Reshaping a nanobody against a Rieske domain

The target is a Rieske 2Fe-2S domain-containing protein from Gammaproteobacteria.

Target sequence: MTIICSIADLSEGQPKIIEVAGMGSLIVLLKRGQTQVFKNRCPHANARLNADSDNILAYDEYHIYCQLHGAQFDPYTGQCVLGPCRGQGLTRLSSAVEKGLVVLKDFDQPDIV

Starting nanobody, numbered sequentially along its chain: QVQLVESGGGLVQAGGSLRLSCAASGRTSSIEVNGWFRQAPGKEREFVAAILSIDGSTYYADSVKGRFTISRDNAKNTVYLQMNSLKPEDTAVYYCAAKGFTPSGTTIYVEVYWGQGTQVTVSS

A model of the two together, with the target as the first chain:
């Protein structure tokens, strides 16, 4: 498992940008004690969602918003729901909260590298 | 930036004990995870042990469980690896590592820092 941030760094319903050395840019979203983690790469533009600012929450305060072309993504699945991203979505990474830390479940053991 | 310096390596007989130290300097308050890795000749670097700053929880590779103990002295910014019941297969260069979370604006940067390594040789 790979530790990427503390729950204390997150606010309910607010996407957070996490820059992880060796993995790139991630989006972390906390909702009702559960985390969703996505790669911070818009499938249409192949670039980070946060072009002008780190606010990647859509105006409806629910969907994840790409600042480049206005694409919107489901906060649980990462599927594109609006914009030029037909059949695509954000890449979702398996995650959990363990002892107040957000961890990626891609690893069987702690990996601090 | 965080700088890590290992010490305490050396030659020891099988069944013996050795304690490694990893002294941290710089922005040490950003460190959330400390760990030890090792690399034997011709092999990939492998995980040995980790300790979390938040509650002191520890994690170990199966090959060292019950023999190795990781600990941290927060006042000295130093992490230790107590190695007991050493075996020849424990022979490796041991590296300490630290993972820190650094806020910059509304983004959090996660970085890993490495020491230079210390040689441990276990003779039969």
């Amino acid at each position: 498992m790979t530790i990427i941030c503390s729950i204390a760094d997150l606010s309910e319903g607010q996407p957070k940008i996490i820059e992880v050395a060796g993995m790139g840019s991630l989006i972390v979203l906390l909702k009702r004690g559960q985390t969703q983690v996505f790669k911070n790469r818009c499938p249409h533009a192949n670039a980070r969602l946060n072009a002008d600012s780190d606010n990647i929450l859509a105006y409806d305060e629910y969907h994840i918003y790409c600042q480049l072309h206005g694409a919107q993504f489901d906060p649980y699945t990462g599927q594109c729901v609006l914009g030029p991203c037909r059949g695509q979505g954000l890449t979702r990474l398996s995650s959990a909260v363990e002892k107040g830390l957000v961890v990626l479940k891609d690893f069987d053991q702690p990996d601090i590298v | 930036q965080v700088q890590l310096v290992e010490s305490g390596g050396g030659l020891v007989q099988a069944g013996g004990s050795l304690r490694l130290s990893c002294a941290a300097s710089g922005r040490t308050s950003s460190i959330e995870v400390n760990g030890w890795f090792r690399q034997a000749p011709g092999k990939e670097r492998e995980f040995v042990a980790a300790i979390l700053s938040i509650d002191g929880s520890t994690y170990y590779a199966d090959s060292v469980k019950g023999r190795f103990t990781i600990s941290r002295d927060n006042a000295k910014n130093t992490v230790y690896l107590q190695m007991n019941s050493l075996k020849p297969e424990d022979t490796a260069v041991y590296y300490c590592a630290a993972k820190g979370f650094t806020p910059s604006g509304t983004t959090i940067y996660v970085e890993v820092y490495w020491g230079q390594g210390t040689q441990v040789t276990v003779s039969s």

All structures and binding changes here come from a model's predictions, and none is measured.

Round 1. Binder Tyr59 (CDR2) touches target Met1, Tyr109 (CDR3) touches target Glu19, and Ala98 (CDR3) has no lasting partner. After Tyr59Phe + Ala98Phe + Tyr109His, does the nanobody bind more or less avidly?

Result: Less avidly, the model predicts, so the starting design remains the reference for comparison. Phe59 shifts to target Ile112, His109 stays against Glu19, and Phe98 finds no partner. No single swap can be blamed.

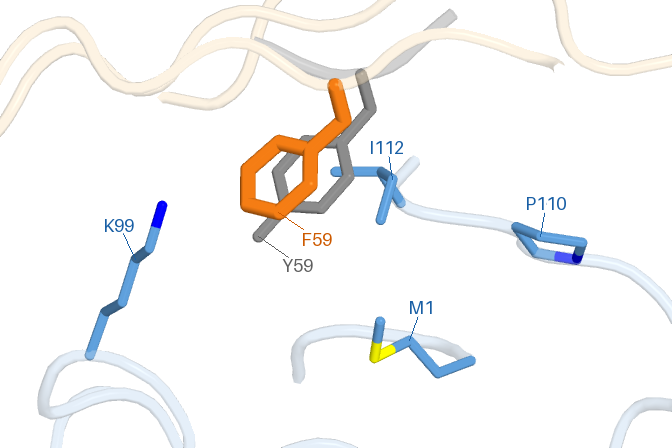
Tyr59Phe near target Met1, Lys99, Pro110 and Ile112, with the old side chain gray, the new one orange and the target blue. In every panel, a dashed line is a polar contact in that particular model; only those that persist from model to model count as bonds in the text.

Round 2. In CDR3, Ala97 makes no regular target contact, while Val110 lies against target Val20 and forms backbone hydrogen bonds with Glu19 and Ala21. Will the target be bound less tightly after Ala97Leu + Val110Phe?

Result: Yes, far less tightly in the prediction. The model cannot place the binder reliably. A bulky ring may disrupt the backbone pairing, though Leu97 could also be responsible.

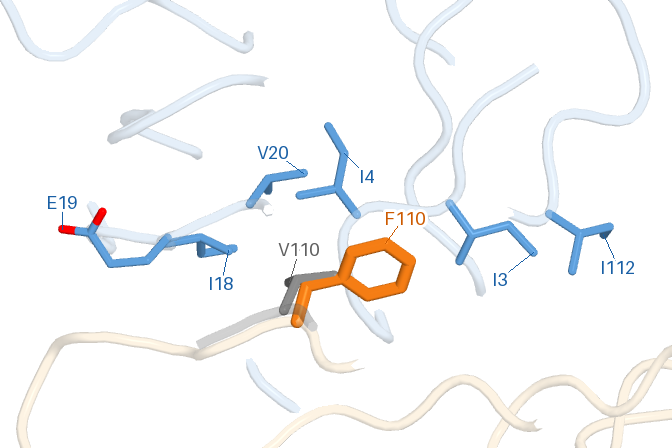
Val110Phe among target Ile18, Glu19, Val20 and Ile112.

Round 3. Binder Tyr59 rests on target Met1. What is the effect of Tyr59Gly on binding?

Result: Unfavourable: predicted binding suffers. Gly59 loses the contact, and glycine's flexibility may also loosen this part of the nanobody.

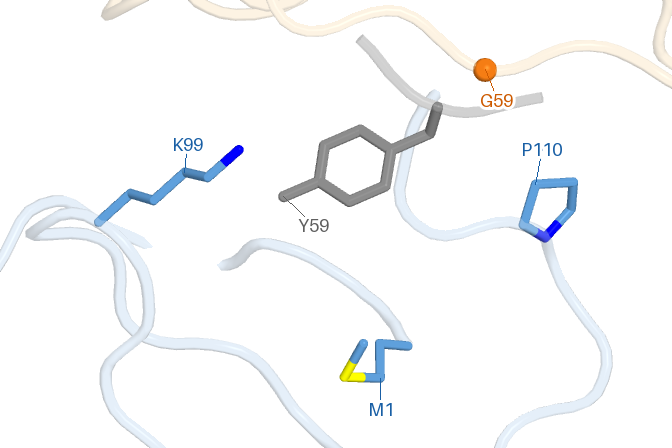
Tyr59Gly beside target Met1, Lys99 and Pro110.

Round 4. The ring of binder Tyr109 lies against target Glu19. Does Tyr109Asp make binding more or less avid?

Result: Much less avid, by the model's estimate. No dependable binding arrangement emerges. Putting a negative charge beside a glutamate probably causes repulsion, on top of losing the ring.

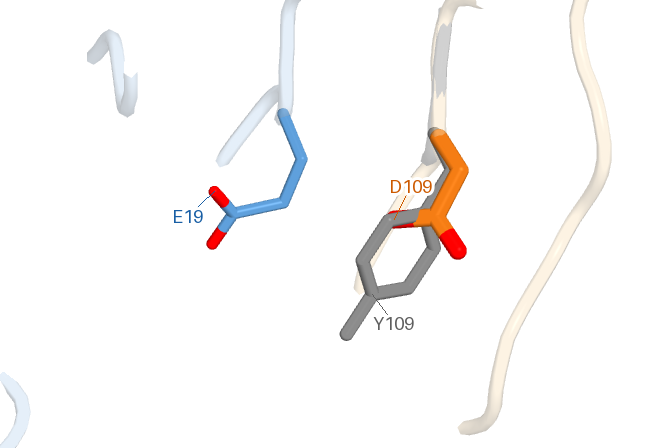
Tyr109Asp next to target Glu19.

Round 5. Binder Val33 (CDR1) touches target Ile112, and Val112 (CDR3) touches target Val113. Ile108 (CDR3) contacts target Asp9, Lys16 and Ile18 and pairs its backbone with Ile17 and Glu19. Will Val33Ala + Ile108Phe + Val112Ile loosen the hold?

Result: Yes, the computed hold is far weaker. The binder's position becomes uncertain. Phe108 might crowd the paired strands, or Ala33 might leave a gap, but the swaps cannot be separated.

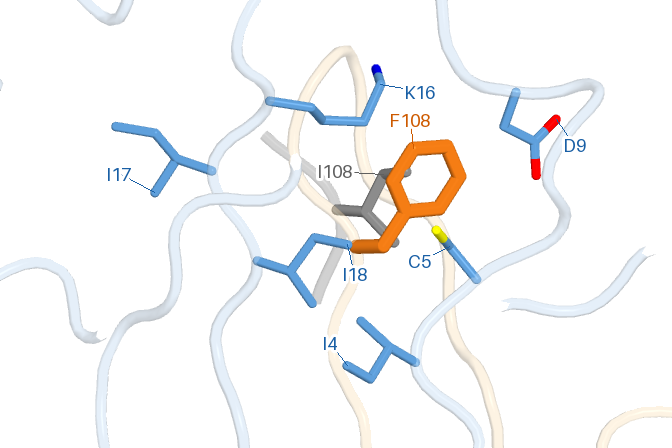
Ile108Phe among target Asp9, Lys16, Ile17 and Ile18.

Round 6. Binder Thr107 (CDR3) sits against target Ile17 and Glu19 and hydrogen-bonds to Asp54. How would you characterise the effect of Thr107Asn?

Result: Unfavourable: modelled binding weakens. The complex is too uncertain to read new contacts. Threonine's branched shape favours an extended strand, which asparagine may support less well.

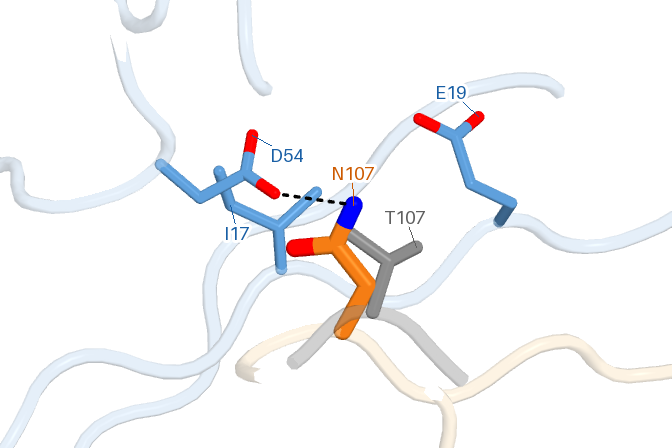
Thr107Asn with target Ile17, Glu19 and Asp54.

Round 7. Binder Thr106 (CDR3) hydrogen-bonds to target Asp54 and, through its backbone, to Lys16. After Thr106Asp, is binding more or less avid?

Result: Apparently neither; predicted binding is about unchanged, and the reference keeps threonine. Asp106 retains the Lys16 bond and touches Asp54 without bonding to it. Attraction to the lysine may offset repulsion from the aspartate.

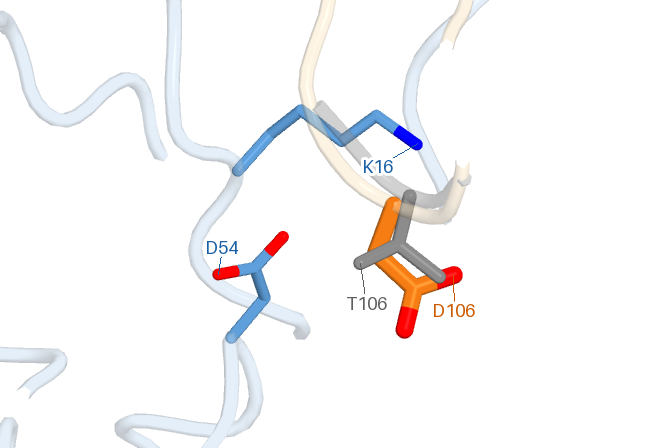
Thr106Asp between target Lys16 and Asp54.

Round 8. Binder Phe101 (CDR3) covers target Ile3, Ile4 and Cys5, while Tyr59 meets target Met1 and Tyr109 meets Glu19. Will the target be held less tightly after Tyr59Ser + Phe101His + Tyr109Thr?

Result: Yes, a large loss is predicted. The model settles on no convincing complex. Three large rings give way to smaller or more polar groups, probably sacrificing too much packing together.

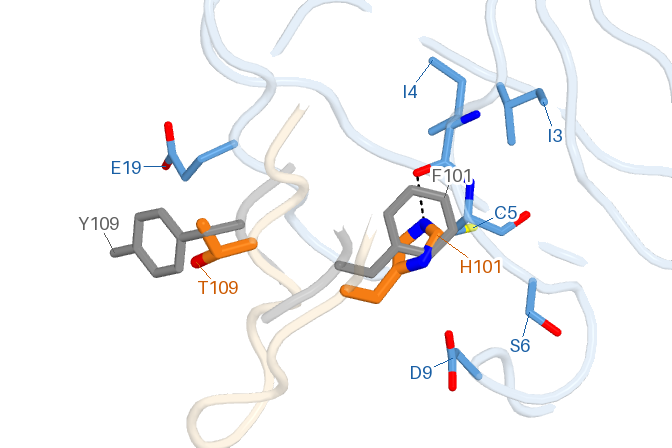
Phe101His and Tyr109Thr with target Ile3, Ile4, Cys5 and Glu19.

Round 9. Binder Thr106 bonds to target Lys16 and Asp54. What does Thr106Asn do to binding?

Result: The effect is favourable: predicted binding improves, and this becomes the reference. Asn106 hydrogen-bonds to the backbones of target Pro15 and Asp54, and its own backbone pairs with Ile17. Unlike aspartate's side chain, the neutral amide can donate hydrogen bonds, which probably suits this site.

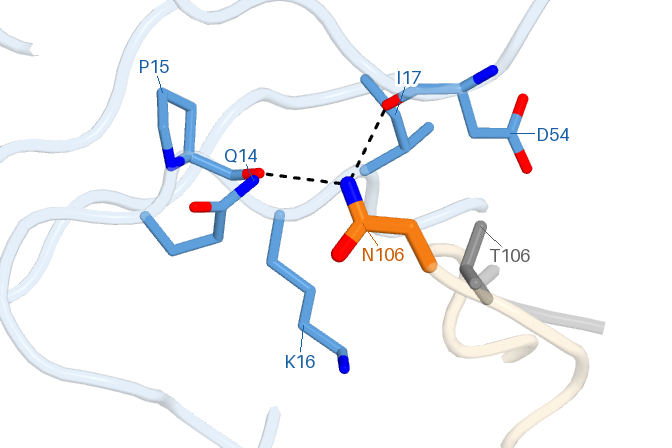
Thr106Asn among target Pro15, Lys16, Ile17 and Asp54.

Round 10. Binder Glu32 (CDR1) and Pro103 (CDR3) have no lasting partners, and Ile54 (CDR2) only grazes target Lys99 and Gly100. After Glu32Leu + Ile54Ser + Pro103Ile, does the nanobody bind more or less avidly?

Result: More avidly, the model suggests, and all three swaps join the reference. Leu32 settles on target Ile3 and Cys5, Ser54 bonds to the backbone of target Lys99, and Ile103 reaches Asp9. Binder Phe101 leaves target Ile3, Ile4 and Cys5, so leucine seems to take over part of that hydrophobic patch. Each swap adds contact, and none can claim the gain alone.

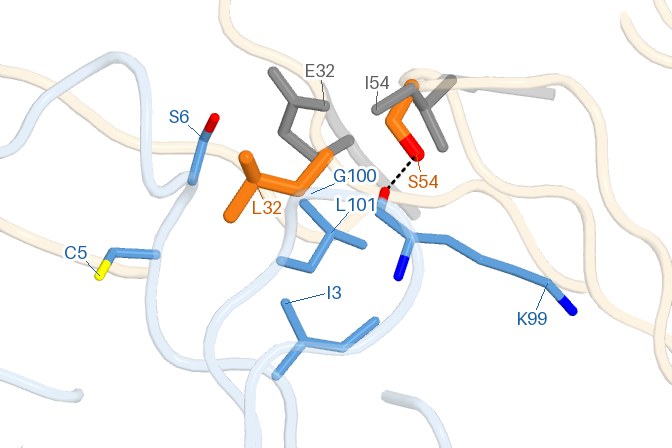
Glu32Leu and Ile54Ser with target Ile3, Cys5, Lys99 and Gly100.

Round 11. Binder Asp55 (CDR2) now lies against target Lys99. Will binding be less tight after Asp55Asn?

Result: Yes, less tight as modelled. Asn55 still touches the lysine, but binder Tyr59 loses a hydrogen bond to it and Leu32 leaves target Cys5. Since the two side chains are similar in shape, the negative charge probably matters.

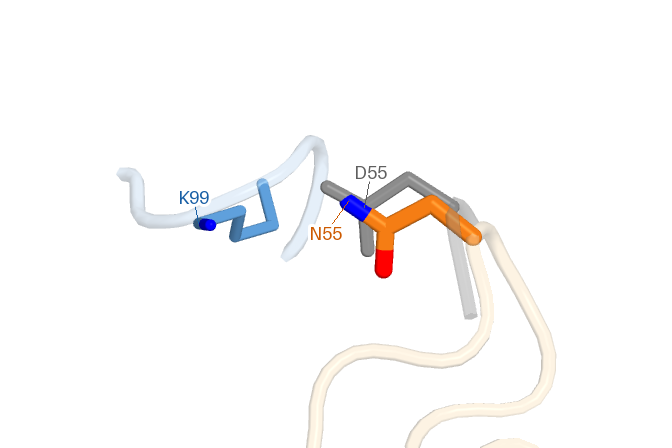
Asp55Asn beside target Lys99.

Round 12. Binder Leu52 (CDR2) contacts target Lys99 and Leu101, while Ile108 touches target Ile18 and pairs with Ile17 and Glu19. Characterise the effect of Leu52Arg + Ile108Val.

Result: Strongly unfavourable: computed binding falls sharply. The binder has no trustworthy placement. Arginine would bring positive charge near the lysine and valine would fill less space; either could contribute.

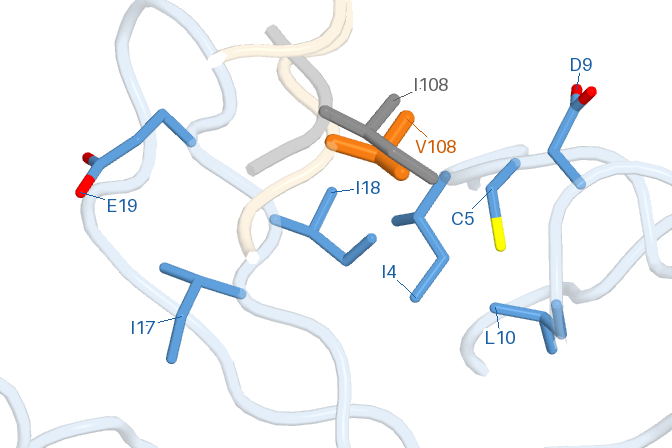
Ile108Val, laid onto the earlier design's pose, near target Cys5, Ile17, Ile18 and Glu19.

Round 13. Binder Thr107 still contacts target Ile17 and Glu19 and bonds to Asp54. Does Thr107His give more or less avid binding?

Result: Far less avid, according to the prediction. His107 bonds to both Glu19 and Asp54, but binder Asn106 loses its bonds to the backbones of target Pro15 and Asp54. The ring may displace its neighbour and, like asparagine, lacks threonine's branching next to the backbone.

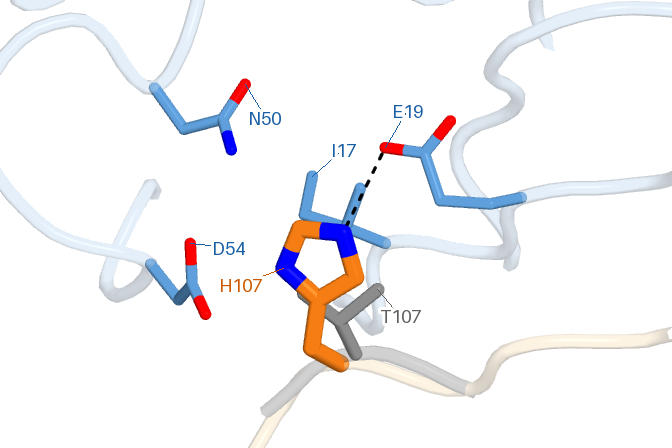
Thr107His with target Ile17, Glu19 and Asp54.

Round 14. Binder Ile108 rests on target Ile18, its backbone paired with Ile17 and Glu19. Will the target be bound less tightly after Ile108Leu?

Result: No, about equally tightly in the model, so isoleucine stays. Leu108 preserves those contacts and adds target Asp9 and Lys16, while binder Ile103 loses Asp9. A hydrophobic side chain of the same size seems to serve as well.

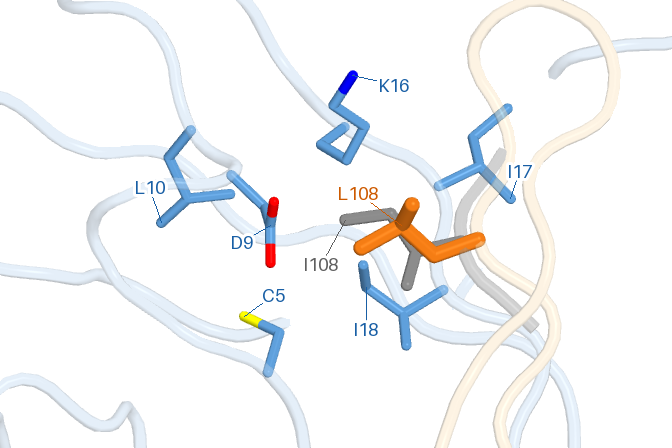
Ile108Leu among target Asp9, Lys16, Ile17 and Ile18.

Round 15. Binder Asn34 (CDR1) has no regular target contact, and Phe101 now touches target Asp9. What is the effect of Asn34Thr + Phe101Val?

Result: Favourable: binding is predicted to improve, and both swaps enter the reference. Thr34 only brushes target Ile112, as Val101 does Ile4 and Asp9. Binder Ile108 gains target Cys5, while Thr107 loses Glu19. These contacts hardly explain the gain, though CDR3 may settle better without the ring.

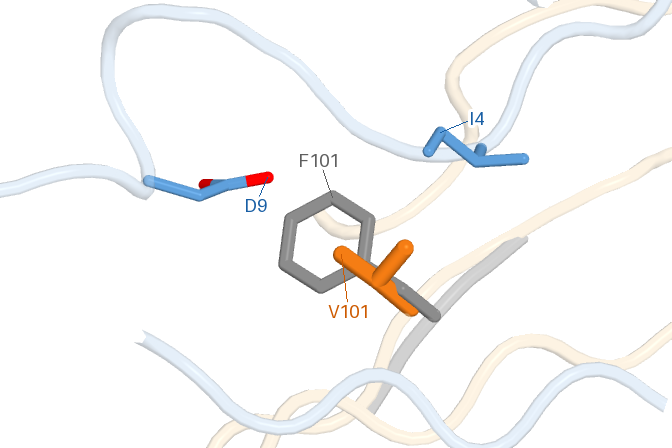
Phe101Val near target Ile4 and Asp9.

Round 16. Binder Asn106 now touches target Gln14 and hydrogen-bonds with Lys16, Ile17 and Asp54. After Asn106Gly, is binding more or less avid?

Result: Less avid, the model indicates. Gly106 keeps only a backbone bond to Asp54, and binder Ile108 loses target Cys5. The amide probably helps anchor the loop.

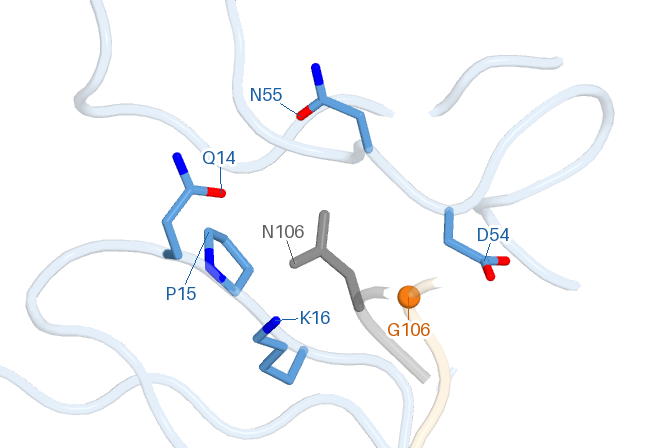
Asn106Gly with target Gln14, Lys16 and Asp54.

Round 17. Binder Gly35 (CDR1) grazes target Ile112, Ser57 (CDR2) hydrogen-bonds to target Lys99, and Val112 contacts target Ile112 and Val113. Will Gly35Ser + Ser57Arg + Val112Ile weaken binding?

Result: Yes, predicted binding is much weaker. Arg57 puts positive charge beside target Lys99, which loses its bonds to binder Ser54 and Tyr59 and its contact with Leu52. Ser35 just reaches target Val113, and binder Ile112 keeps only that partner. Repulsion is a likely cause, although these swaps are not tested separately.

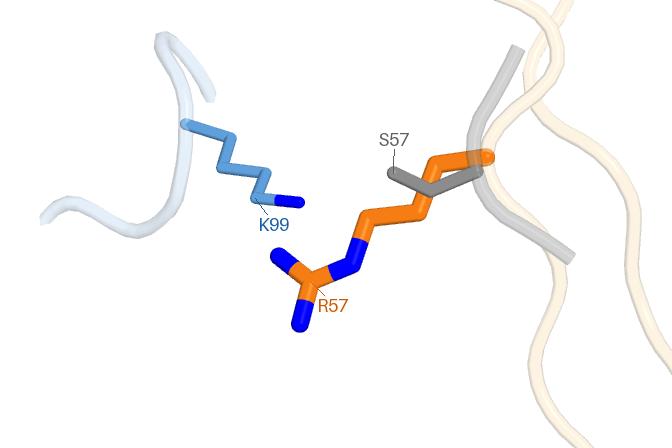
Ser57Arg beside target Lys99.

The best design is the reference from round 15, carrying Glu32Leu + Asn34Thr + Ile54Ser + Phe101Val + Pro103Ile + Thr106Asn. It is predicted to bind far better than the start, with a confidently modelled interface.

Final sequence: QVQLVESGGGLVQAGGSLRLSCAASGRTSSILVTGWFRQAPGKEREFVAAILSSDGSTYYADSVKGRFTISRDNAKNTVYLQMNSLKPEDTAVYYCAAKGVTISGNTIYVEVYWGQGTQVTVSS

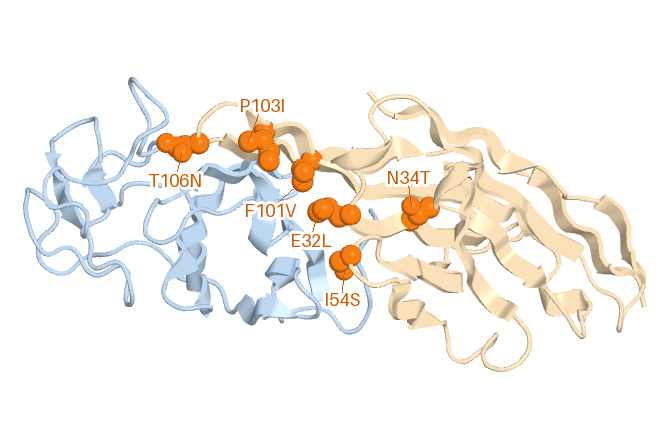
The final complex, target pale blue and binder pale orange, with side chains that differ from the start shown as orange spheres.

The predictions favour a CDR3 whose residues 106 to 110 pair with the backbone of target Ile17, Glu19 and Ala21. Along that stretch, the binder does best with a neutral amide at 106, threonine at 107, isoleucine or leucine at 108, tyrosine at 109 and valine at 110. Hydrophobic binder residues Leu32, Val33, Phe37 and Val112 cover target Ile3, Cys5, Ile112 and Val113, while the binder's Lys99 bonds to the backbone of target Ile3.

Around the target's Lys99, the model favours a CDR2 offering leucine at 52, a negative charge at 55 and hydroxyl groups at 54, 57 and 59, although only 55 and 59 are tested alone. It argues against an acid facing target Glu19, glycine at binder 59 or 106, and asparagine or histidine at 107. On the weaker evidence of combined swaps, it also disfavours arginine near target Lys99 and phenylalanine at binder 108 or 110.